# Nanobody substitutions against CbbY

The target was the bacterial protein CbbY: MQNQSTHARLSCLRGLILDLDGVLADTEDIHRQAYNLAFREAGISLEWSYDDYRSRLIQSAGSKLQGVTVPDGIKDRTAFLDHLYDRKRRHYLELIRSPELKPRPGIVRLVDEALECGVALASASTCAREGAMAILHHCLGAERVRRFITIRAGDDAPRRKPAPDIYLLALEDLALPPENCIAIEDSLHGLEAAHAAGLWTLVTPSQYTVGDDFSPADQIAADLDQGNISIVSLDRDLLRTRIRNDTGLK

The starting binder was a nanobody, numbered sequentially along its chain: DVQLVESGGGLVQPGGSLRLSCAYSGSLSSSYYMDWYRQAPGKERELVAGIFVIEGLDADSTNYADSVKGRFTISRDSAKNTVYLQMNSLKPEDTAVYYCNAFVFGSGSGYDYWGQGTQVTVSS

The predicted pose of the binder on its target:
Amino acid sequence: MQNQSTHARLSCLRGLILDLDGVLADTEDIHRQAYNLAFREAGISLEWSYDDYRSRLIQSAGSKLQGVTVPDGIKDRTAFLDHLYDRKRRHYLELIRSPELKPRPGIVRLVDEALECGVALASASTCAREGAMAILHHCLGAERVRRFITIRAGDDAPRRKPAPDIYLLALEDLALPPENCIAIEDSLHGLEAAHAAGLWTLVTPSQYTVGDDFSPADQIAADLDQGNISIVSLDRDLLRTRIRNDTGLK
Amino acid sequence: DVQLVESGGGLVQPGGSLRLSCAYSGSLSSSYYMDWYRQAPGKERELVAGIFVIEGLDADSTNYADSVKGRFTISRDSAKNTVYLQMNSLKPEDTAVYYCNAFVFGSGSGYDYWGQGTQVTVSS
Repeated sequence: MQNQSTHARLSCLRGLILDLDGVLADTEDIHRQAYNLAFREAGISLEWSYDDYRSRLIQSAGSKLQGVTVPDGIKDRTAFLDHLYDRKRRHYLELIRSPELKPRPGIVRLVDEALECGVALASASTCAREGAMAILHHCLGAERVRRFITIRAGDDAPRRKPAPDIYLLALEDLALPPENCIAIEDSLHGLEAAHAAGLWTLVTPSQYTVGDDFSPADQIAADLDQGNISIVSLDRDLLRTRIRNDTGLK
Repeated sequence: DVQLVESGGGLVQPGGSLRLSCAYSGSLSSSYYMDWYRQAPGKERELVAGIFVIEGLDADSTNYADSVKGRFTISRDSAKNTVYLQMNSLKPEDTAVYYCNAFVFGSGSGYDYWGQGTQVTVSS
């Protein structure tokens, strides 16, 4: 299907692929809070600090719960941890619905600009699907969410970020080449995944990532408003990168 | 394989009430939208009310078109696989065919399912 925009014509940009945690909203600490609530409910004497949870975000394999010591008398460790994760997911979903949680500056505006310009929207996150849908709905509302071509969630891909799998699935669904798409990420693992999928990547560092070295990113902005990021500016910057690559002026 | 069947339409006087039902069969994902749309003669189909569902949560998120806020209420009975639209204080401009819609993200991509529609006529 051809893009038929009633607004400015774009040179290069045809797809925008969004990470969720840290990009749509500062939700990663809500995951930490939800884990801690699940631990308390289960009678587990464990509370993850910011540092504890941040260290677990770096791991790319398995559940964050794999190292958790189960109480004496539990016969099926896997079933217990599955139940604990299910409780965590419910707490997370309840916390996400708080009216105190706001989208990050500029993300709703950028989504609206993308829709006006006929830029296809996708998300690519490591969240469980219900969590991804919850944050998308909370931040963007039903009308915007229905306009996404695809929502790729954590269970969709065999390997997690920094492997490119989730982005490659999103690109397949969009039916677009990576050179016509931009990824927005907040993390090093996300940046690496997007780059390995061939995507020009804007990084907006978030609560858990502000101290990381994002010098490999194609562009860095504190947030989309402070960076004066628009669909038109992204189209221009994508085009500039294509011209530099074609002429060897890197 | 989702099938939607609307019922409850009819002729009613201004100021009256109707309750529309949308029964669905088949499998929906663990999260989905159920919406009521309407289409008056010569006009485009417009959203009237919607509900966002995550299975296992108690509360649903609802939204309404400005033209029906305070008069229409969307609700759900998960045990009966049915979504309702309670329409109160009906006006002639509410006359339309009302359609039930389910929208889900399956294996990444979004899909719409539509019912056949039910006529609502508000006339003195």

None of these binders was made or assayed; all structures and binding effects are computed predictions.

## p.Phe52His

Substituting p.Phe52His in CDR2 was predicted to weaken binding greatly relative to the starting design. Phe52 had rested against Met133 and His137 on a target helix, whereas the variant could not be placed reliably. The smaller, more polar ring may have suited this surface poorly.

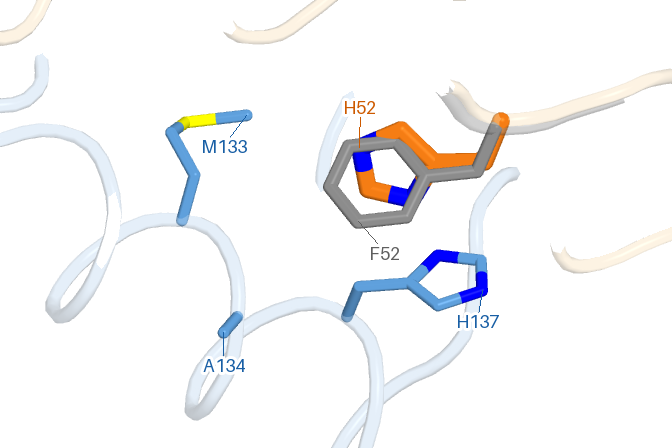
The p.Phe52His variant is overlaid on the earlier pose, with the old side chain gray, the new one orange, and target Met133, Ala134 and His137 blue. In every panel, a dashed line is a polar contact in that particular model; the discussion ignores those that don't recur across predictions.

## p.Ser30Ile and p.Phe105Trp

Together, p.Ser30Ile in CDR1 and p.Phe105Trp in CDR3 were computed to be strongly unfavorable. Ser30 had hydrogen-bonded to target Glu130, which isoleucine only grazed. Tryptophan kept the contacts of Phe105 with target Met133, Val145 and Ile151 but lost Thr150. Either substitution could have caused the decline.

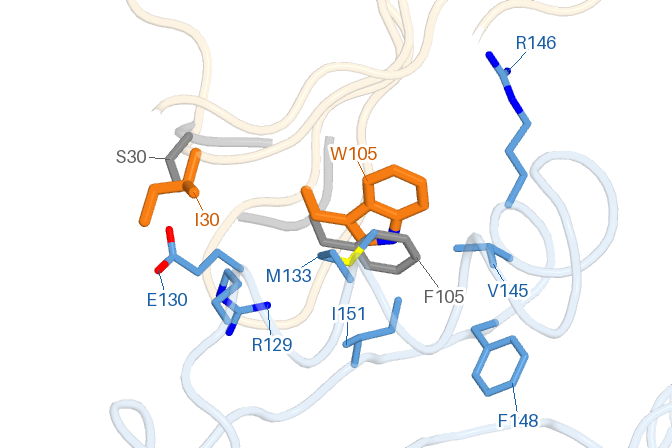
The p.Ser30Ile and p.Phe105Trp substitutions appear with target residues including Glu130, Met133, Val145 and Ile151.

## p.Ser30Val

The predicted effect of p.Ser30Val alone was negative. Valine still lay against target Glu130 but had no hydroxyl to donate a hydrogen bond. Isoleucine had lost the same bond, suggesting that nonpolar contact was a poor replacement for it.

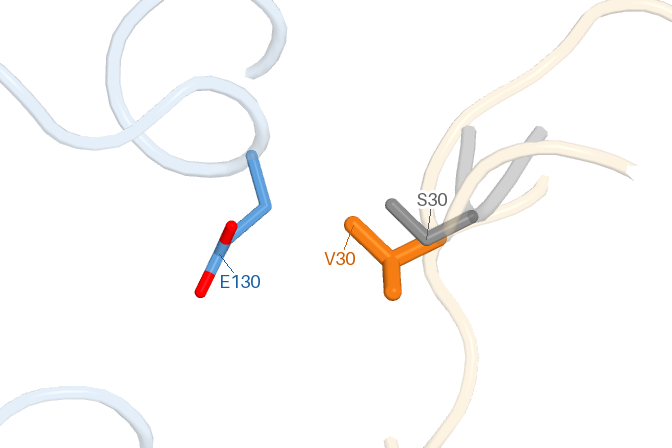
The p.Ser30Val substitution is shown beside target Glu130.

## p.Gly108Ala

In CDR3, p.Gly108Ala was predicted to weaken binding sharply. The glycine backbone had hydrogen-bonded to target Thr150 and paired with the backbone of Ile151 on a target strand. With alanine, no dependable binding mode emerged. Glycine tolerates close approaches and unusual backbone angles, which this pairing may have required.

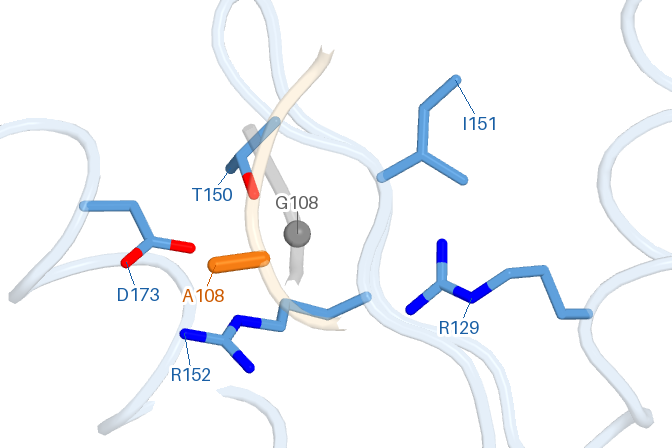
The p.Gly108Ala substitution is drawn with target residues including Thr150, Ile151 and Arg152.

## p.Ile54Val and p.Leu57Val

Combining p.Ile54Val and p.Leu57Val in CDR2 had a large negative predicted effect. Ile54 had touched target Leu93, Glu130 and Ala134, and Leu57 had also met Leu93. Shortening both side chains plausibly loosened the packing against these helices, although the variant's placement was too uncertain to show it.

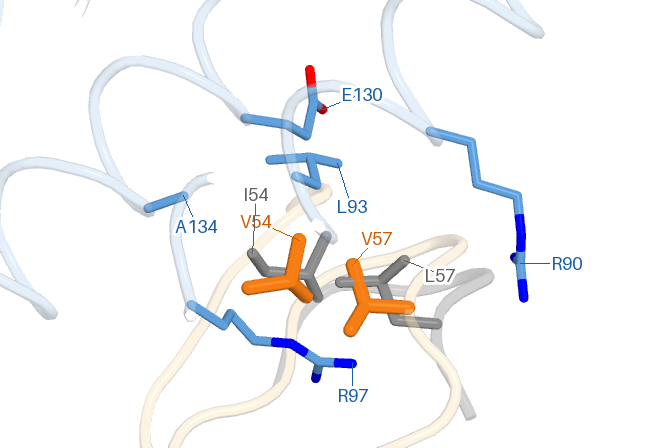
The p.Ile54Val and p.Leu57Val variant is overlaid on the earlier pose near target Leu93, Glu130 and Ala134.

## p.Leu57Tyr and p.Asp112Tyr

The design with p.Leu57Tyr in CDR2 and p.Asp112Tyr in CDR3 was computed to be highly unfavorable. It put a bulky ring where leucine had met target Leu93 and removed the charge that formed a salt bridge with target Arg146. No trustworthy complex resulted, and the two effects could not be separated.

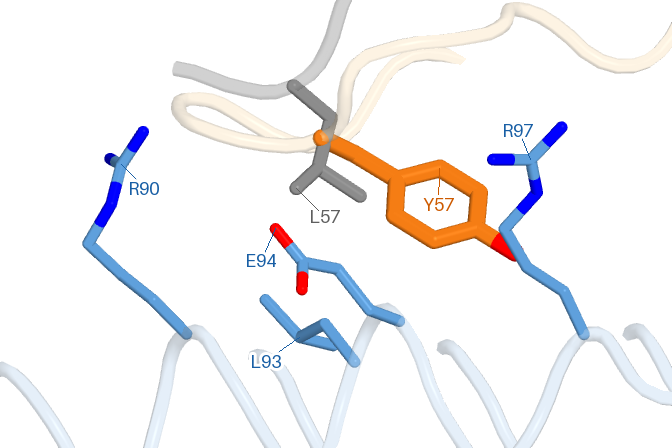
The p.Leu57Tyr substitution appears with target Arg90, Leu93, Glu94 and Arg97.

## p.Ser31Ala

In CDR1, p.Ser31Ala was predicted to strengthen binding, and this design replaced the start as the running best. Alanine lay against target Met133 as serine had, while binder Ser30 lost its packing with target Glu130 but kept the hydrogen bond. These contacts did not explain the gain, though a methyl group may have suited the nonpolar methionine better than a hydroxyl.

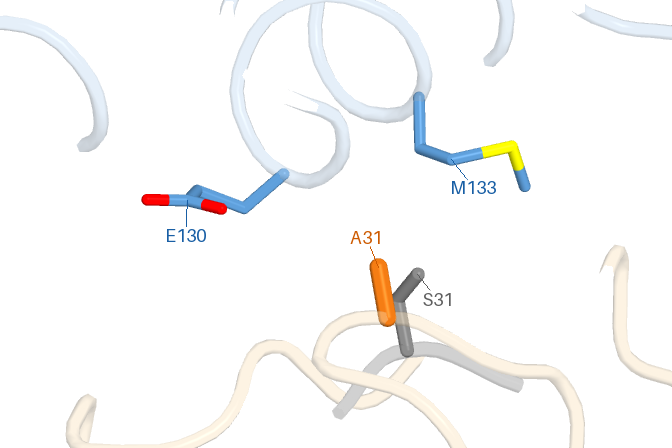
The p.Ser31Ala substitution is shown with target Glu130 and Met133.

## p.Tyr33Asp

Added to the Ala31 design, p.Tyr33Asp in CDR1 had a negative predicted effect. Tyrosine had covered target Met133, His137, Ala142 and Val145 and hydrogen-bonded to His137. Aspartate kept only a hydrogen bond, and binder Ser61 lost its own bond to His137. The ring's broad packing therefore seemed to matter.

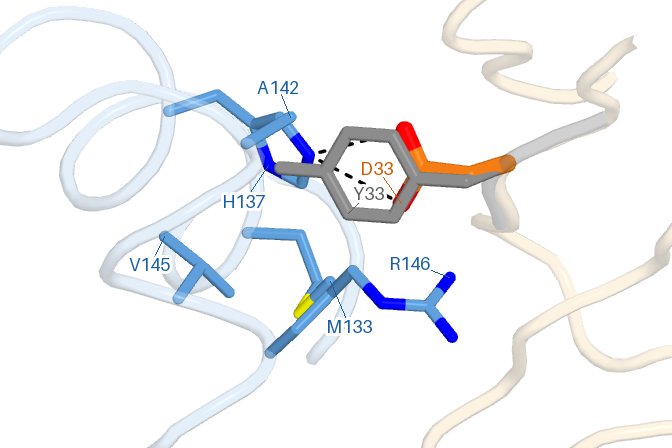
The p.Tyr33Asp substitution is drawn among target Met133, His137, Ala142, Val145 and Arg146.

## p.Gly108Asp

Compared with the running best, p.Gly108Asp was computed to be unfavorable. The backbone hydrogen bond to target Thr150 survived, but the pairing with Ile151 did not. Together with the alanine result, this suggested that a side chain here disturbed the fit of CDR3 to the strand.

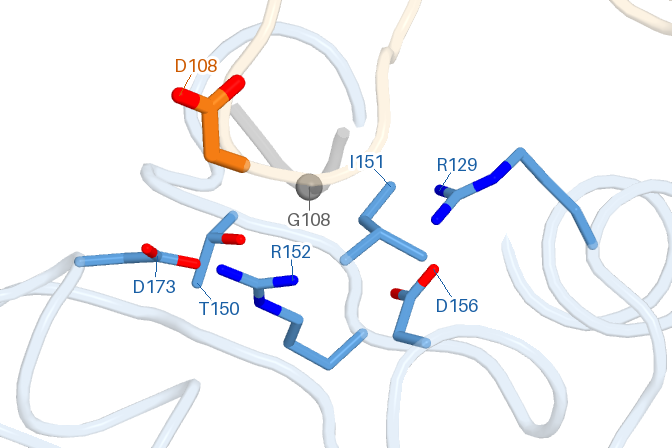
The p.Gly108Asp substitution appears with target residues including Thr150, Ile151, Arg152 and Asp173.

## p.Gly110Tyr

Binding was predicted to weaken with p.Gly110Tyr in CDR3. Like glycine, tyrosine scarcely reached target Ile149, and binder Phe105 and Gly108 lost their contacts with target Thr150. Binder Ser107 exchanged its backbone bond to target Arg152 for other hydrogen bonds to Arg152 and Asp156. The ring apparently shifted the loop without adding useful packing.

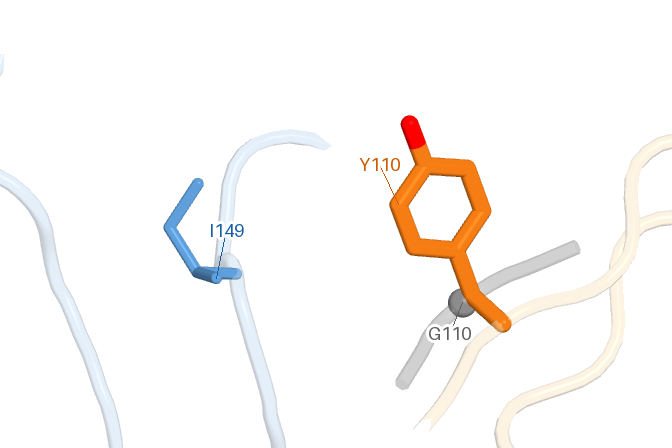
The p.Gly110Tyr substitution is shown beside target Ile149.

## p.Phe105Ile

For p.Phe105Ile, the predicted effect was negative. In the running best, phenylalanine spanned target Met133, Val145, Phe148, Thr150 and Ile151, whereas isoleucine reached only Met133 and Ile151. The smaller, branched side chain probably underfilled this largely hydrophobic patch.

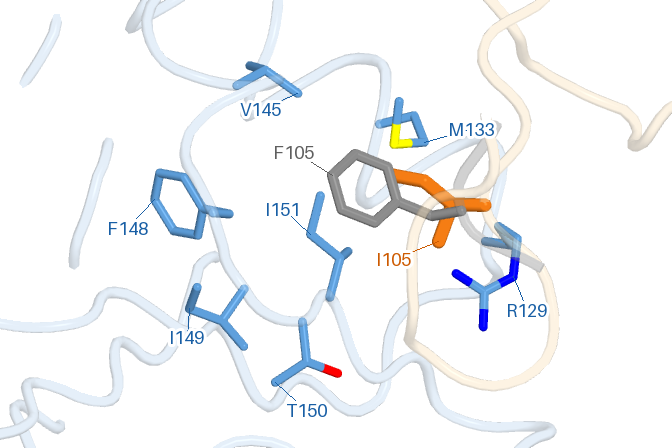
The p.Phe105Ile substitution is drawn with target residues including Met133, Val145, Phe148 and Ile151.

## p.Tyr33Leu and p.Phe52Pro

Pairing p.Tyr33Leu with p.Phe52Pro was predicted to weaken binding severely. Both aromatic rings had lain against target Met133 and His137, and without them the model found no convincing arrangement. Leucine lacked the tyrosine hydroxyl and proline may have distorted CDR2, but neither effect was isolated.

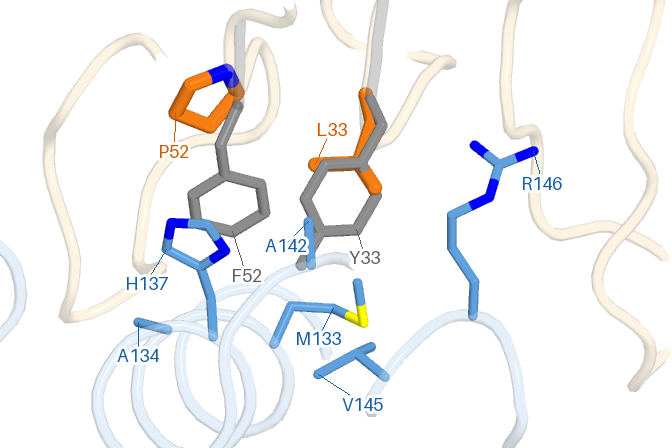
The p.Tyr33Leu and p.Phe52Pro variant is overlaid on the earlier pose near target Met133, His137 and Val145.

## p.Gly56Leu and p.Leu57Ile

The CDR2 pair p.Gly56Leu and p.Leu57Ile was computed to be favorable and joined Ala31 in the running best. Leu56 kept the backbone hydrogen bond to target Arg90 and added packing against Arg89, Arg90 and Leu93. Ile57 touched target Arg90 and Glu94 as well as Leu93. Binder Ala59 traded its backbone bond to target Arg97 for packing, and binder Ser61 lost its bond to target His137.

Wider coverage of the helix probably outweighed the lost bonds, since even charged side chains offer nonpolar stems to pack against. Neither substitution could be credited alone.

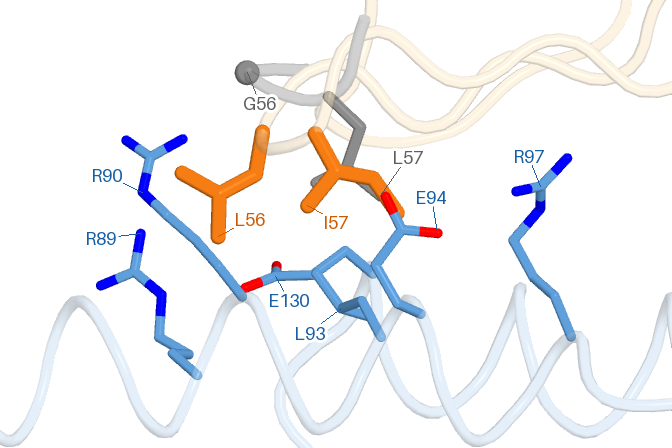
The p.Gly56Leu and p.Leu57Ile substitutions appear with target residues including Arg89, Arg90, Leu93 and Glu94.

## p.Ser30Asp and p.Ile57Phe

Against the new running best, p.Ser30Asp with p.Ile57Phe had a strongly negative predicted effect. Aspartate replaced the hydrogen bond to target Glu130 with a nearby like charge. Phe57 kept target Leu93 and reached Arg97 but left Arg90 and Glu94, while binder Leu56 and Ala59 lost their packing against target Arg89 and Arg97, respectively. Both repulsion and poorer fit may have contributed.

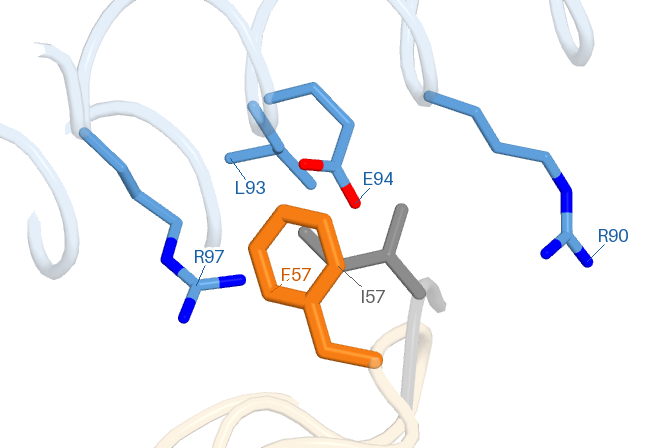
The p.Ile57Phe substitution is shown with target Arg90, Leu93, Glu94 and Arg97.

## p.Leu56Asp and p.Ile57Leu

The combination of p.Leu56Asp and p.Ile57Leu was predicted to weaken binding. Asp56 formed salt bridges with target Arg89 and Arg90, but lost packing against Arg89 and Leu93 and sat near the negatively charged Glu130. Leu57 no longer touched target Arg90. Elsewhere, binder Tyr33 and Ser61 regained contacts with target Met133 and His137, respectively, and binder Ala59 lost target Arg97. The salt bridges apparently did not repay the lost packing and added repulsion.

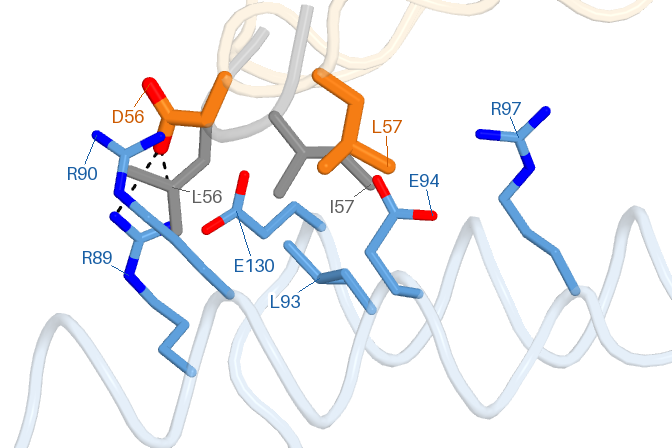
The p.Leu56Asp and p.Ile57Leu substitutions are drawn with target residues including Arg89, Arg90, Leu93 and Glu130.

## p.Ser31Ala, p.Gly56Leu and p.Leu57Ile together

The best design overall carried p.Ser31Ala, p.Gly56Leu and p.Leu57Ile. It was computed to be far more favorable than the start, and its interface was modelled with confidence.

Its sequence was: DVQLVESGGGLVQPGGSLRLSCAYSGSLSSAYYMDWYRQAPGKERELVAGIFVIELIDADSTNYADSVKGRFTISRDSAKNTVYLQMNSLKPEDTAVYYCNAFVFGSGSGYDYWGQGTQVTVSS

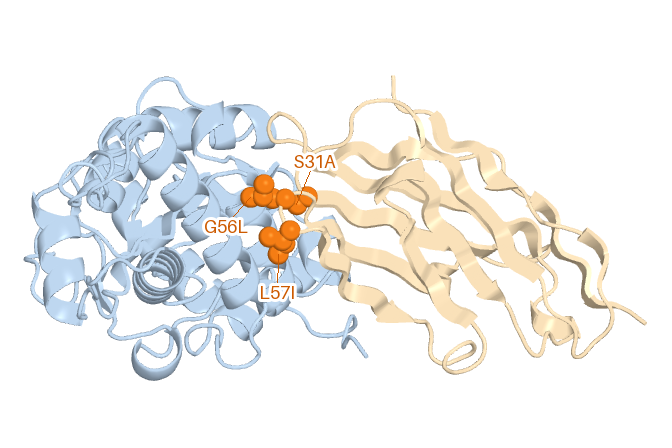
The whole complex is shown with CbbY pale blue, the nanobody pale orange, and the p.Ser31Ala, p.Gly56Leu and p.Leu57Ile side chains as orange spheres.

The predictions favored nonpolar coverage of the CbbY helices: binder Ile54, Leu56 and Ile57 around target Leu93, and small Ala31 with aromatic Tyr33 and Phe52 around target Met133 and His137. Binder Phe105 fitted the patch between target Met133 and Ile151. The favored polar contacts came from the binder's Ser30 hydroxyl at target Glu130 and its Gly108 backbone along the target strand. Binder Asp35 and Asp112 retained salt bridges with target Arg146, though neither was varied alone.

The predictions argued against shrinking the aromatic side chains, adding side chains at binder positions 108 and 110, or removing the hydroxyl at position 30. On the evidence of paired substitutions only, they also disfavored aromatic rings at binder position 57 and negative charge near target Glu130.